# Reshaping a nanobody against a UspA domain

The surface this nanobody covers is a patchwork of helix, strand and loop, with charged and polar side chains lying beside a hydrophobic stretch of isoleucine, proline and valine. It belongs to a UspA domain-containing protein from a Clostridiales bacterium.

Target sequence: MNKILIPIDQSEHSMKSFEYADQLYEKYQSEITVLNVQKKVYDGDKPADEILKRAEEYFNRREIPVVLRAEKTNDIAEKILEISEKDGFDLIIMTSHGMNAGKRLRLGSVTNKVVYHVKTPILVVK

Starting nanobody: QVQLVESGGGLVQAEGSLRLSCLVSGDISGPYLLGWYRQAPGKQREFVARISKKGRTKYADSVRGRFTISKDNSKKTLYLQMGSLQPEDTAVYYCRLIYGLEYWGQGTQVTVSS

In silico complex, binder last:
Amino acid sequence: MNKILIPIDQSEHSMKSFEYADQLYEKYQSEITVLNVQKKVYDGDKPADEILKRAEEYFNRREIPVVLRAEKTNDIAEKILEISEKDGFDLIIMTSHGMNAGKRLRLGSVTNKVVYHVKTPILVVK
Amino acid sequence: QVQLVESGGGLVQAEGSLRLSCLVSGDISGPYLLGWYRQAPGKQREFVARISKKGRTKYADSVRGRFTISKDNSKKTLYLQMGSLQPEDTAVYYCRLIYGLEYWGQGTQVTVSS
């Protein structure tokens, strides 16, 4: 387990993904990248650096080095897939739902699309 | 502000040894990973070894037992001691730092003759 990709959004569900990455880092010293991908044409989201700050705070408190990365695109799931393949990630960790998800066990639209098309191993955290 | 400068590459015979150095300039106060990647002609860049701020190490299977990564905090220098070198180890070796961003050195050539 060499490189781990953690796509996140504004939701509070991302903490579960960080906890799993923490455990993997303790065992394997994996390189961890936290990625925020936003649509180019909409500005309702918080700035990427604000969203990524939660990851920075989590991993710094745990003394775990991290890459914080932001991207803008027209298709969020496609960008995640592209990065995972081109940058040689061994694992993607995503939550089962995003900001609009309820308490039900269903996949958010981005996670669902990634799971359907991904060639990289993926861990979906509920 | 952060820069990585590799040195120590060269030509060496098979079964020989070589030590690479990487000088890390700039102030690093938080958690980091330092490491080595390599790229042979016509191949993708591949992981070789890395070391954390606390000194925990990881190696690629292809170099385990032959290469040793270490660092000297007072000299701000990362090392790769390479032993039992084979022609397949011929590559450009890159120093890498993860510290909020990814940082790469310019690379140093290692050539292992048969």
């Amino acid at each position: 387990m060499n490189k781990i990709l953690i796509p996140i959004d504004q939701s509070e569900h991302s903490m579960k993904s960080f906890e799993y990455a923490d455990q993997l880092y303790e065992k394997y010293q994996s390189e961890i990248t936290v990625l925020n991908v936003q649509k180019k044409v909409y500005d309702g989201d918080k700035p990427a650096d604000e969203i990524l700050k939660r990851a920075e705070e989590y991993f710094n408190r745990r003394e775990i080095p991290v890459v914080l990365r932001a991207e803008k695109t027209n298709d969020i799931a496609e960008k995640i897939l592209e990065i995972s393949e081109k940058d040689g990630f061994d694992l993607i960790i995503m939550t089962s739902h995003g900001m609009n998800a309820g308490k039900r066990l269903r996949l958010g639209s981005v996670t669902n699309k990634v799971v359907y098309h991904v060639k990289t191993p993926i861990l979906v955290v509920k | 502000q952060v820069q990585l400068v590799e040195s120590g590459g060269g030509l060496v015979q098979a079964e020989g040894s070589l030590r690479l150095s990487c000088l890390v300039s700039g102030d690093i106060s938080g958690p980091y990973l330092l490491g080595w990647y390599r790229q042979a002609p016509g191949k993708q860049r591949e992981f070789v070894a890395r070391i954390s701020k606390k000194g925990r190490t990881k190696y690629a299977d292809s170099v385990r037992g032959r290469f040793t990564i270490s660092k000297d905090n007072s000299k701000k220098t990362l090392y790769l001691q390479m032993g039992s070198l084979q022609p397949e180890d011929t590559a450009v070796y890159y120093c890498r730092l993860i510290y909020g961003l990814e940082y790469w050195g310019q690379g140093t050539q290692v050539t292992v003759s048969s």

All structures and outcomes here come from computation, and none has been measured at the bench. A script picks the swaps and applies them to the running best. Numbering is sequential along each chain and follows no antibody scheme.

## Alanine in place of Tyr32, arginine in place of Ser52

The predicted effect of these swaps is a looser hold on the target. In the binder's CDR1, position 32 only grazes target Pro65 either way. In CDR2, Ser52 hardly reaches target Tyr25 and Gln29, whereas arginine rests against both and forms a salt bridge with target Glu26. However, binder Leu33 loses touch with target Tyr25 and Glu31. Neither swap can be blamed alone.

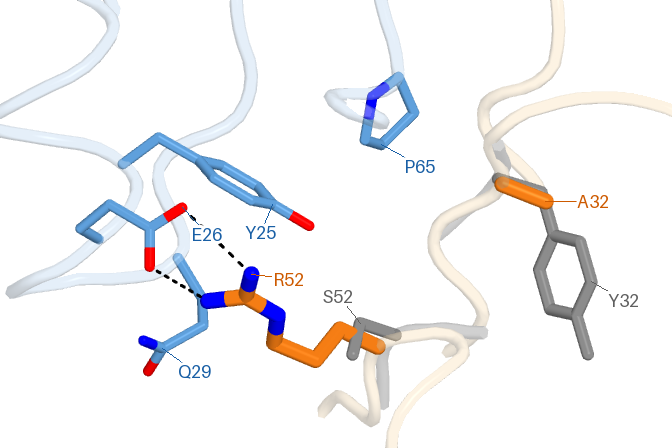
Arginine in place of Ser52 and alanine in place of Tyr32, with old side chains gray, new ones orange, and target Tyr25, Glu26, Gln29 and Pro65 blue. Throughout, dashed lines are the polar contacts of just the one model drawn; the description keeps to bonds found in a majority of the models.

## Phenylalanine in place of Pro31

With this CDR1 swap, the binder ends up binding worse in the model. Proline nestles against the target loop of Glu63, Ile64 and Pro65, while phenylalanine keeps only Glu63. Binder Leu33 also slips off target Tyr25 and Pro65. The compact proline ring probably fits this loop better than a projecting aromatic one.

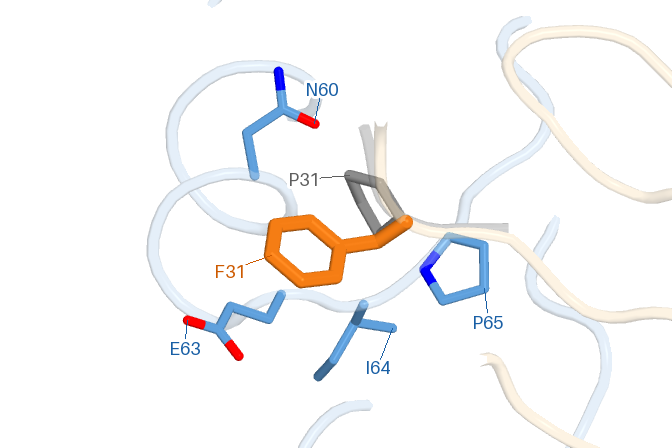
Phenylalanine in place of Pro31, with target Asn60, Glu63, Ile64 and Pro65.

## Alanine in place of Pro31, leucine in place of Ile98

Assessed against the target, this variant shows a large loss in predicted affinity. Ile98, in CDR3, normally lies across target Glu31, Pro65, Val66 and Val67, so both swaps alter residues that meet the hydrophobic stretch. No reliable bound structure emerges, leaving no new contacts to explain the loss.

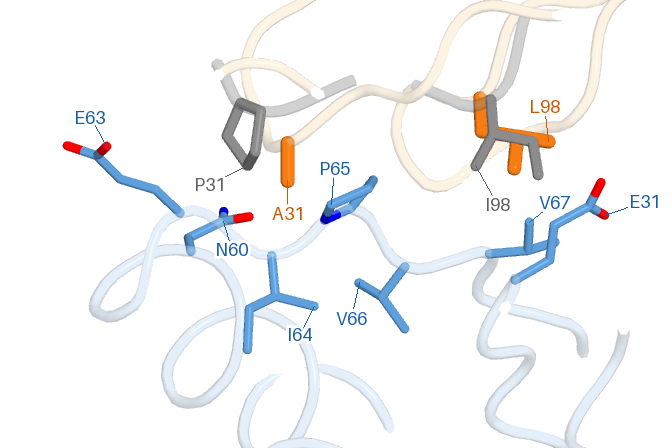
Leucine in place of Ile98 and alanine in place of Pro31, with target Glu31, Asn60 and Glu63 through Val67.

## Glutamine in place of Ser52, lysine in place of Arg56

This CDR2 pair is expected to weaken binding. Glutamine hydrogen-bonds to target Tyr25 and leans on Gln29, while lysine preserves arginine's contacts with target Gln29 and the Glu26 backbone. The cost may lie elsewhere, since binder Leu33 parts from target Tyr25, and binder Phe47 from target Asn2.

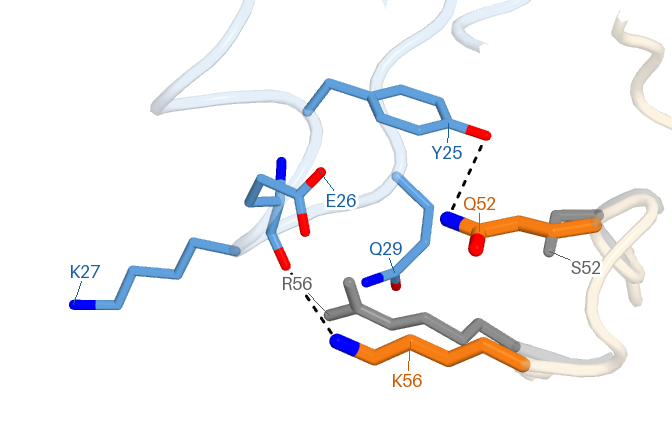
Lysine in place of Arg56 and glutamine in place of Ser52, with target Tyr25, Glu26, Lys27 and Gln29.

## Serine in place of Arg56, lysine in place of Arg96

If these swaps are introduced, binding is predicted to improve. Serine stays against target Gln29 but gives up the hydrogen bond to the Glu26 backbone. In CDR3, lysine keeps arginine's salt bridge with target Glu31 and still sits near the like charge of target Lys3. The contacts offer no clear reason for the gain. Both swaps enter the running best.

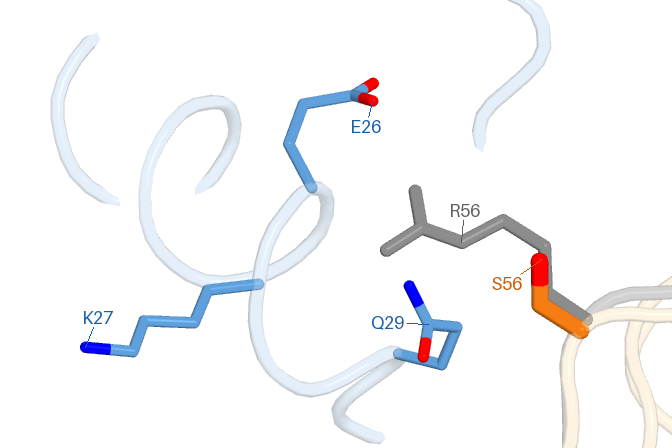
Serine in place of Arg56, with target Glu26, Lys27 and Gln29.

## Phenylalanine in place of Pro31, with Ser56 and Lys96 present

Taken alone, this variant is predicted to bind far less tightly than the running best. Phenylalanine again loses target Ile64 and Pro65, and binder Leu33 also comes away from Pro65. A new salt bridge between binder Lys54 and target Glu63 apparently cannot repay the lost packing.

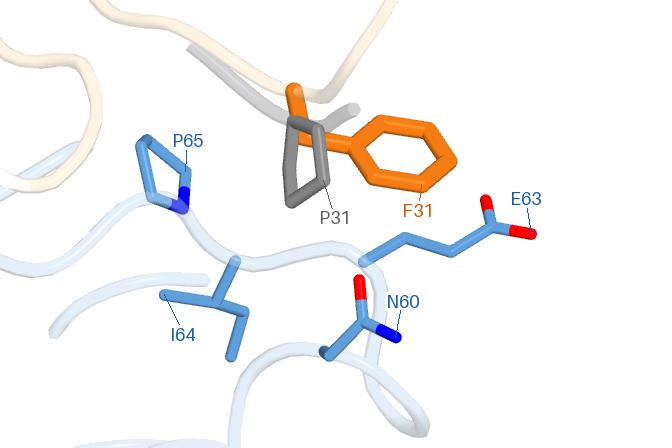
Phenylalanine in place of Pro31, with target Asn60, Glu63, Ile64 and Pro65.

## Phenylalanine in place of Pro31, arginine in place of Ser56

The computed effect of this pair is a looser hold. Arginine reaches Glu26 on the target helix, adding a backbone hydrogen bond and a salt bridge, but phenylalanine still touches only target Glu63. The drop is smaller than with phenylalanine alone, so arginine may cushion it in this setting.

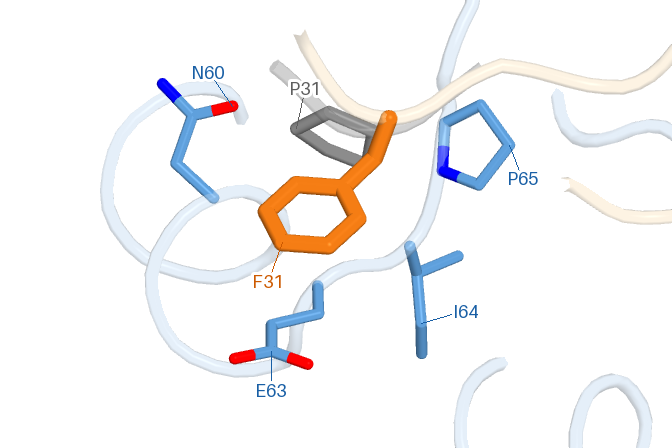
Phenylalanine in place of Pro31, shown with target Asn60 and Glu63 through Pro65.

## Arginine in place of Lys96

As for restoring this arginine, the binder ends up with worse predicted binding. Both side chains form a salt bridge with target Glu31 near target Lys3, and arginine even adds packing against Glu31. Although the contacts do not explain the loss, this isolated reversal suggests that lysine contributes to the earlier paired gain.

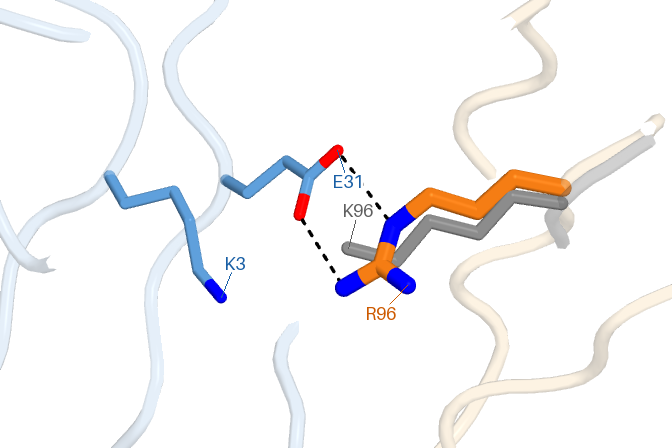
Arginine in place of Lys96, with target Lys3 and Glu31.

## Asparagine in place of Ser52

Set against the target, this variant shows essentially no change in computed affinity. Asparagine turns serine's glancing contact with target Tyr25 into a hydrogen bond. Such a bond may merely replace one to water, yielding little net benefit. Ser52 stays.

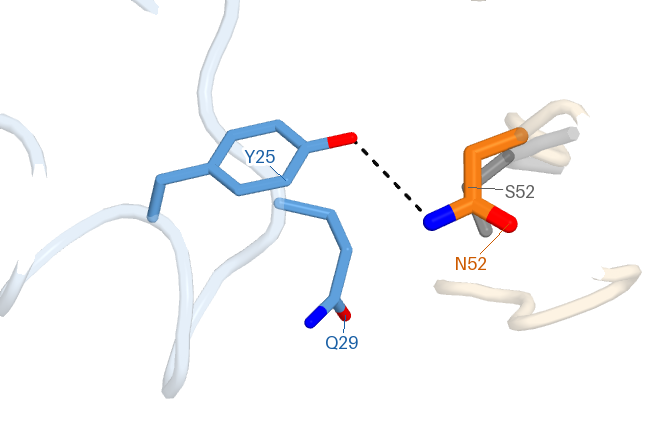
Asparagine in place of Ser52, with target Tyr25 and Gln29.

## Asparagine in place of Tyr99

This CDR3 swap is expected to improve binding. Neither side chain does more than brush target Val66, but binder Pro31 now also meets target Asn60. Removing a bulky ring may let the binder's loops settle closer, an indirect benefit. Asn99 joins the running best.

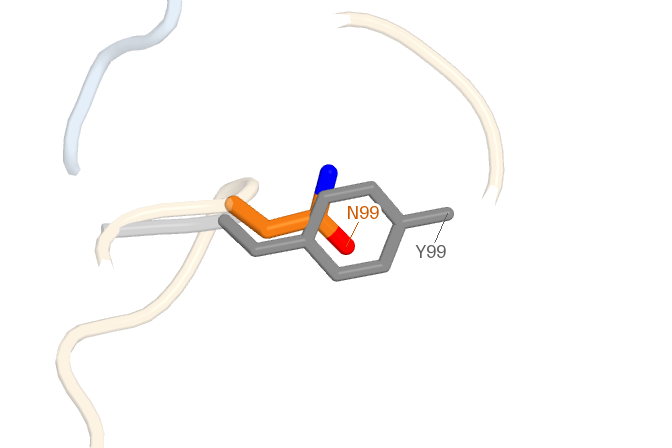
Asparagine in place of Tyr99, with no target residue near enough to draw.

## Arginine in place of Lys96, with Asn99 present

If arginine goes in here, modelled binding weakens. Its contacts with target Glu31 and Lys3 match lysine's, and binder Tyr37 gains a hydrogen bond to target Asn2. The preference for lysine again has no evident cause in the contacts.

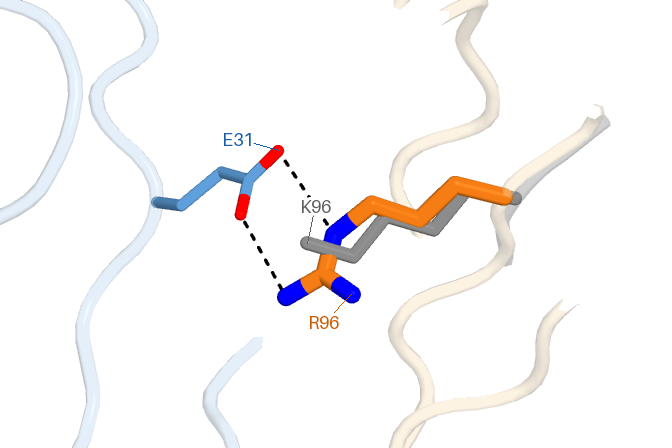
Arginine in place of Lys96, with target Glu31.

## Phenylalanine in place of Pro31, arginine in place of Ser56, with Asn99 present

This variant is expected to bind far less tightly than the running best. Phenylalanine now forfeits target Asn60 as well as Ile64 and Pro65. Arginine regains its hydrogen bond and salt bridge with target Glu26, without any apparent rescue.

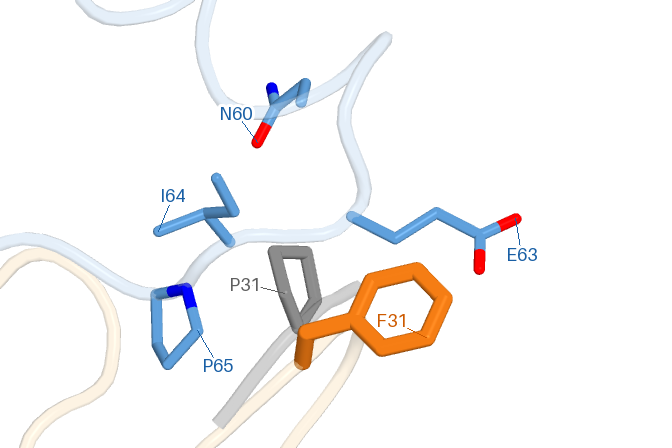
Phenylalanine in place of Pro31, with target Asn60, Glu63, Ile64 and Pro65.

## Isoleucine in place of Thr57, arginine in place of Lys96

The modelled effect of these swaps is a looser grip. Position 57, in CDR2, makes no lasting target contact either way, and arginine repeats lysine's contacts. Binder Lys58 loses its hydrogen bond to the target Lys27 backbone and its packing against Tyr28. Arginine already costs something alone, so isoleucine's share is unclear.

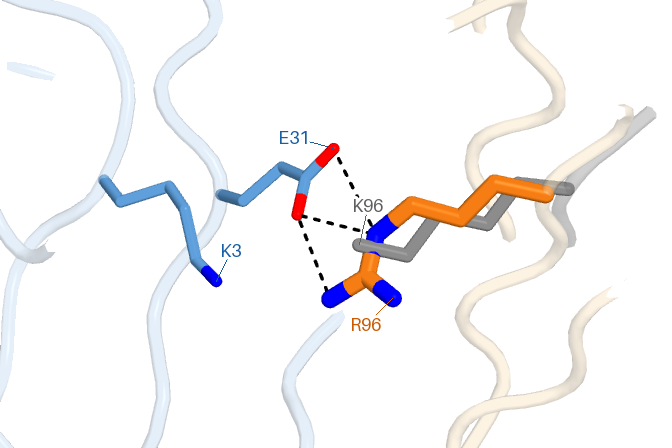
Arginine in place of Lys96, with target Lys3 and Glu31.

## Phenylalanine in place of Pro31, with Asn99 present

With just this swap, the binder ends up binding far worse in the prediction. Position 31 loses target Asn60, Ile64 and Pro65, and binder Leu33 again leaves Pro65. Phenylalanine seems to spoil both its own fit and a neighbour's.

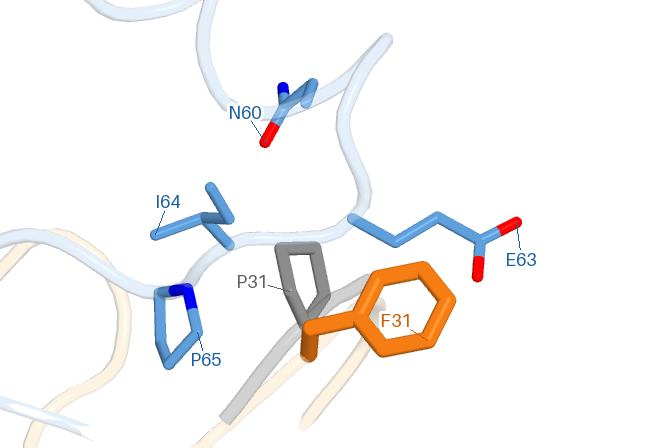
Phenylalanine in place of Pro31, shown with target Asn60 and Glu63 through Pro65.

## Arginine in place of Ser56

Assessed against the target, this variant shows about the same predicted affinity. Arginine keeps serine's contact with target Gln29 and adds a salt bridge to Glu26, while binder Lys58 loses contacts with target Lys27 and Tyr28. These changes may cancel, and the running best keeps serine.

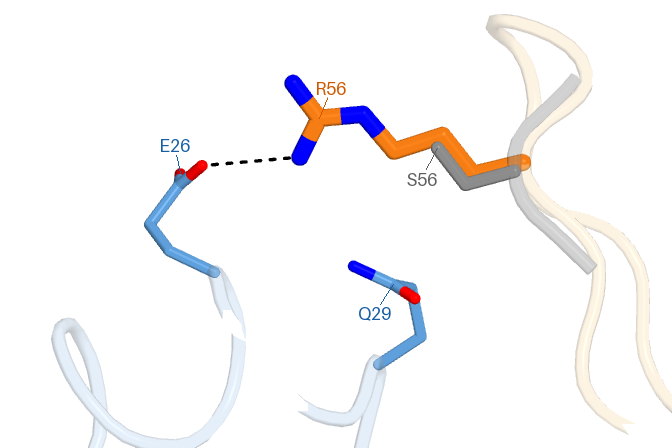
Arginine in place of Ser56, with target Glu26 and Gln29.

## Alanine in place of Leu33, arginine in place of Ser56

Together, these swaps are expected to improve binding. In CDR1, alanine retains leucine's contact with target Pro65 but withdraws from Glu31. Binder Arg50 now lies against that glutamate and forms a salt bridge with it, while Arg56 hydrogen-bonds to the target Glu26 backbone.

Since Arg56 alone changes little, the gain points to alanine, which perhaps makes room for Arg50. Whether it needs Arg56 alongside is untested. Both swaps are kept.

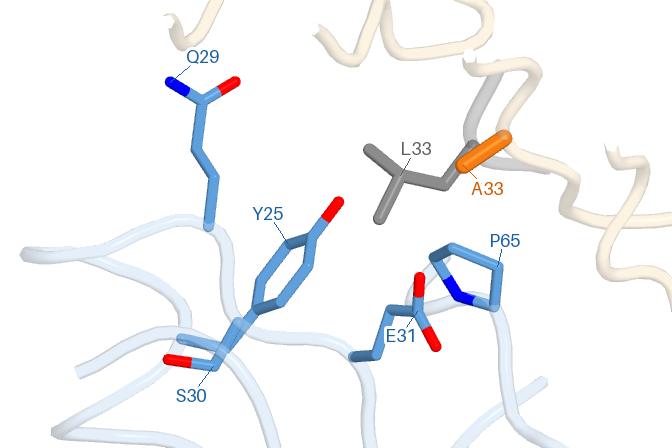
Alanine in place of Leu33, with target Tyr25, Gln29, Ser30, Glu31 and Pro65.

## The resulting nanobody

That last variant is the overall best, with far better predicted binding than the start. It carries alanine in place of Leu33, lysine in place of Arg96 and asparagine in place of Tyr99. Position 56 is back to its original arginine.

Final sequence: QVQLVESGGGLVQAEGSLRLSCLVSGDISGPYALGWYRQAPGKQREFVARISKKGRTKYADSVRGRFTISKDNSKKTLYLQMGSLQPEDTAVYYCKLINGLEYWGQGTQVTVSS

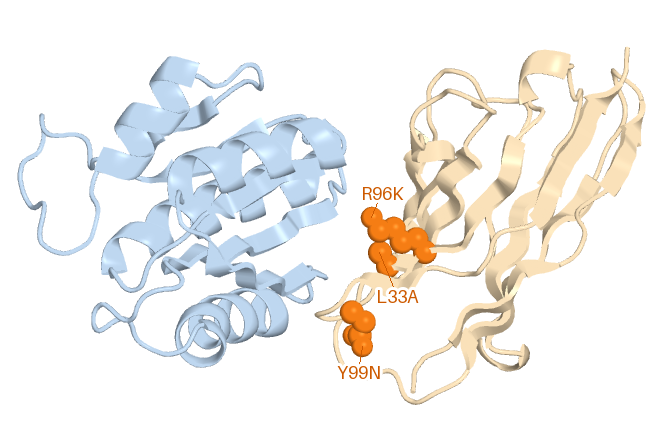
The whole final complex, with the target pale blue, the binder pale orange and side chains that differ from the start as orange spheres.

## What this target wants

The predictions favor a close, compact fit over the target's hydrophobic stretch. Binder Pro31 covers target Asn60 and Glu63 through Pro65, the branched Ile98 continues along to Val67, and binder Gly100 pairs its backbone with target Val66 and Leu68.

Around target Glu31, they favor positive and hydrogen-bonding partners: binder Arg50, Tyr37 and specifically lysine at 96, with a small alanine at 33. Binder Phe47 rests on target Asn2, and the long, basic Arg56 and Lys58 reach the target backbone. At the binder's peripheral position 99, asparagine is preferred to tyrosine, and serine or asparagine suffices at 52.

The predictions argue against phenylalanine at binder position 31 and arginine at 96. Alanine at 31, leucine at 98 and longer side chains at 52 deserve caution, though they appear only in paired swaps. An extra salt bridge or hydrogen bond is no guarantee of better predicted binding, especially when packing around target Pro65 is lost.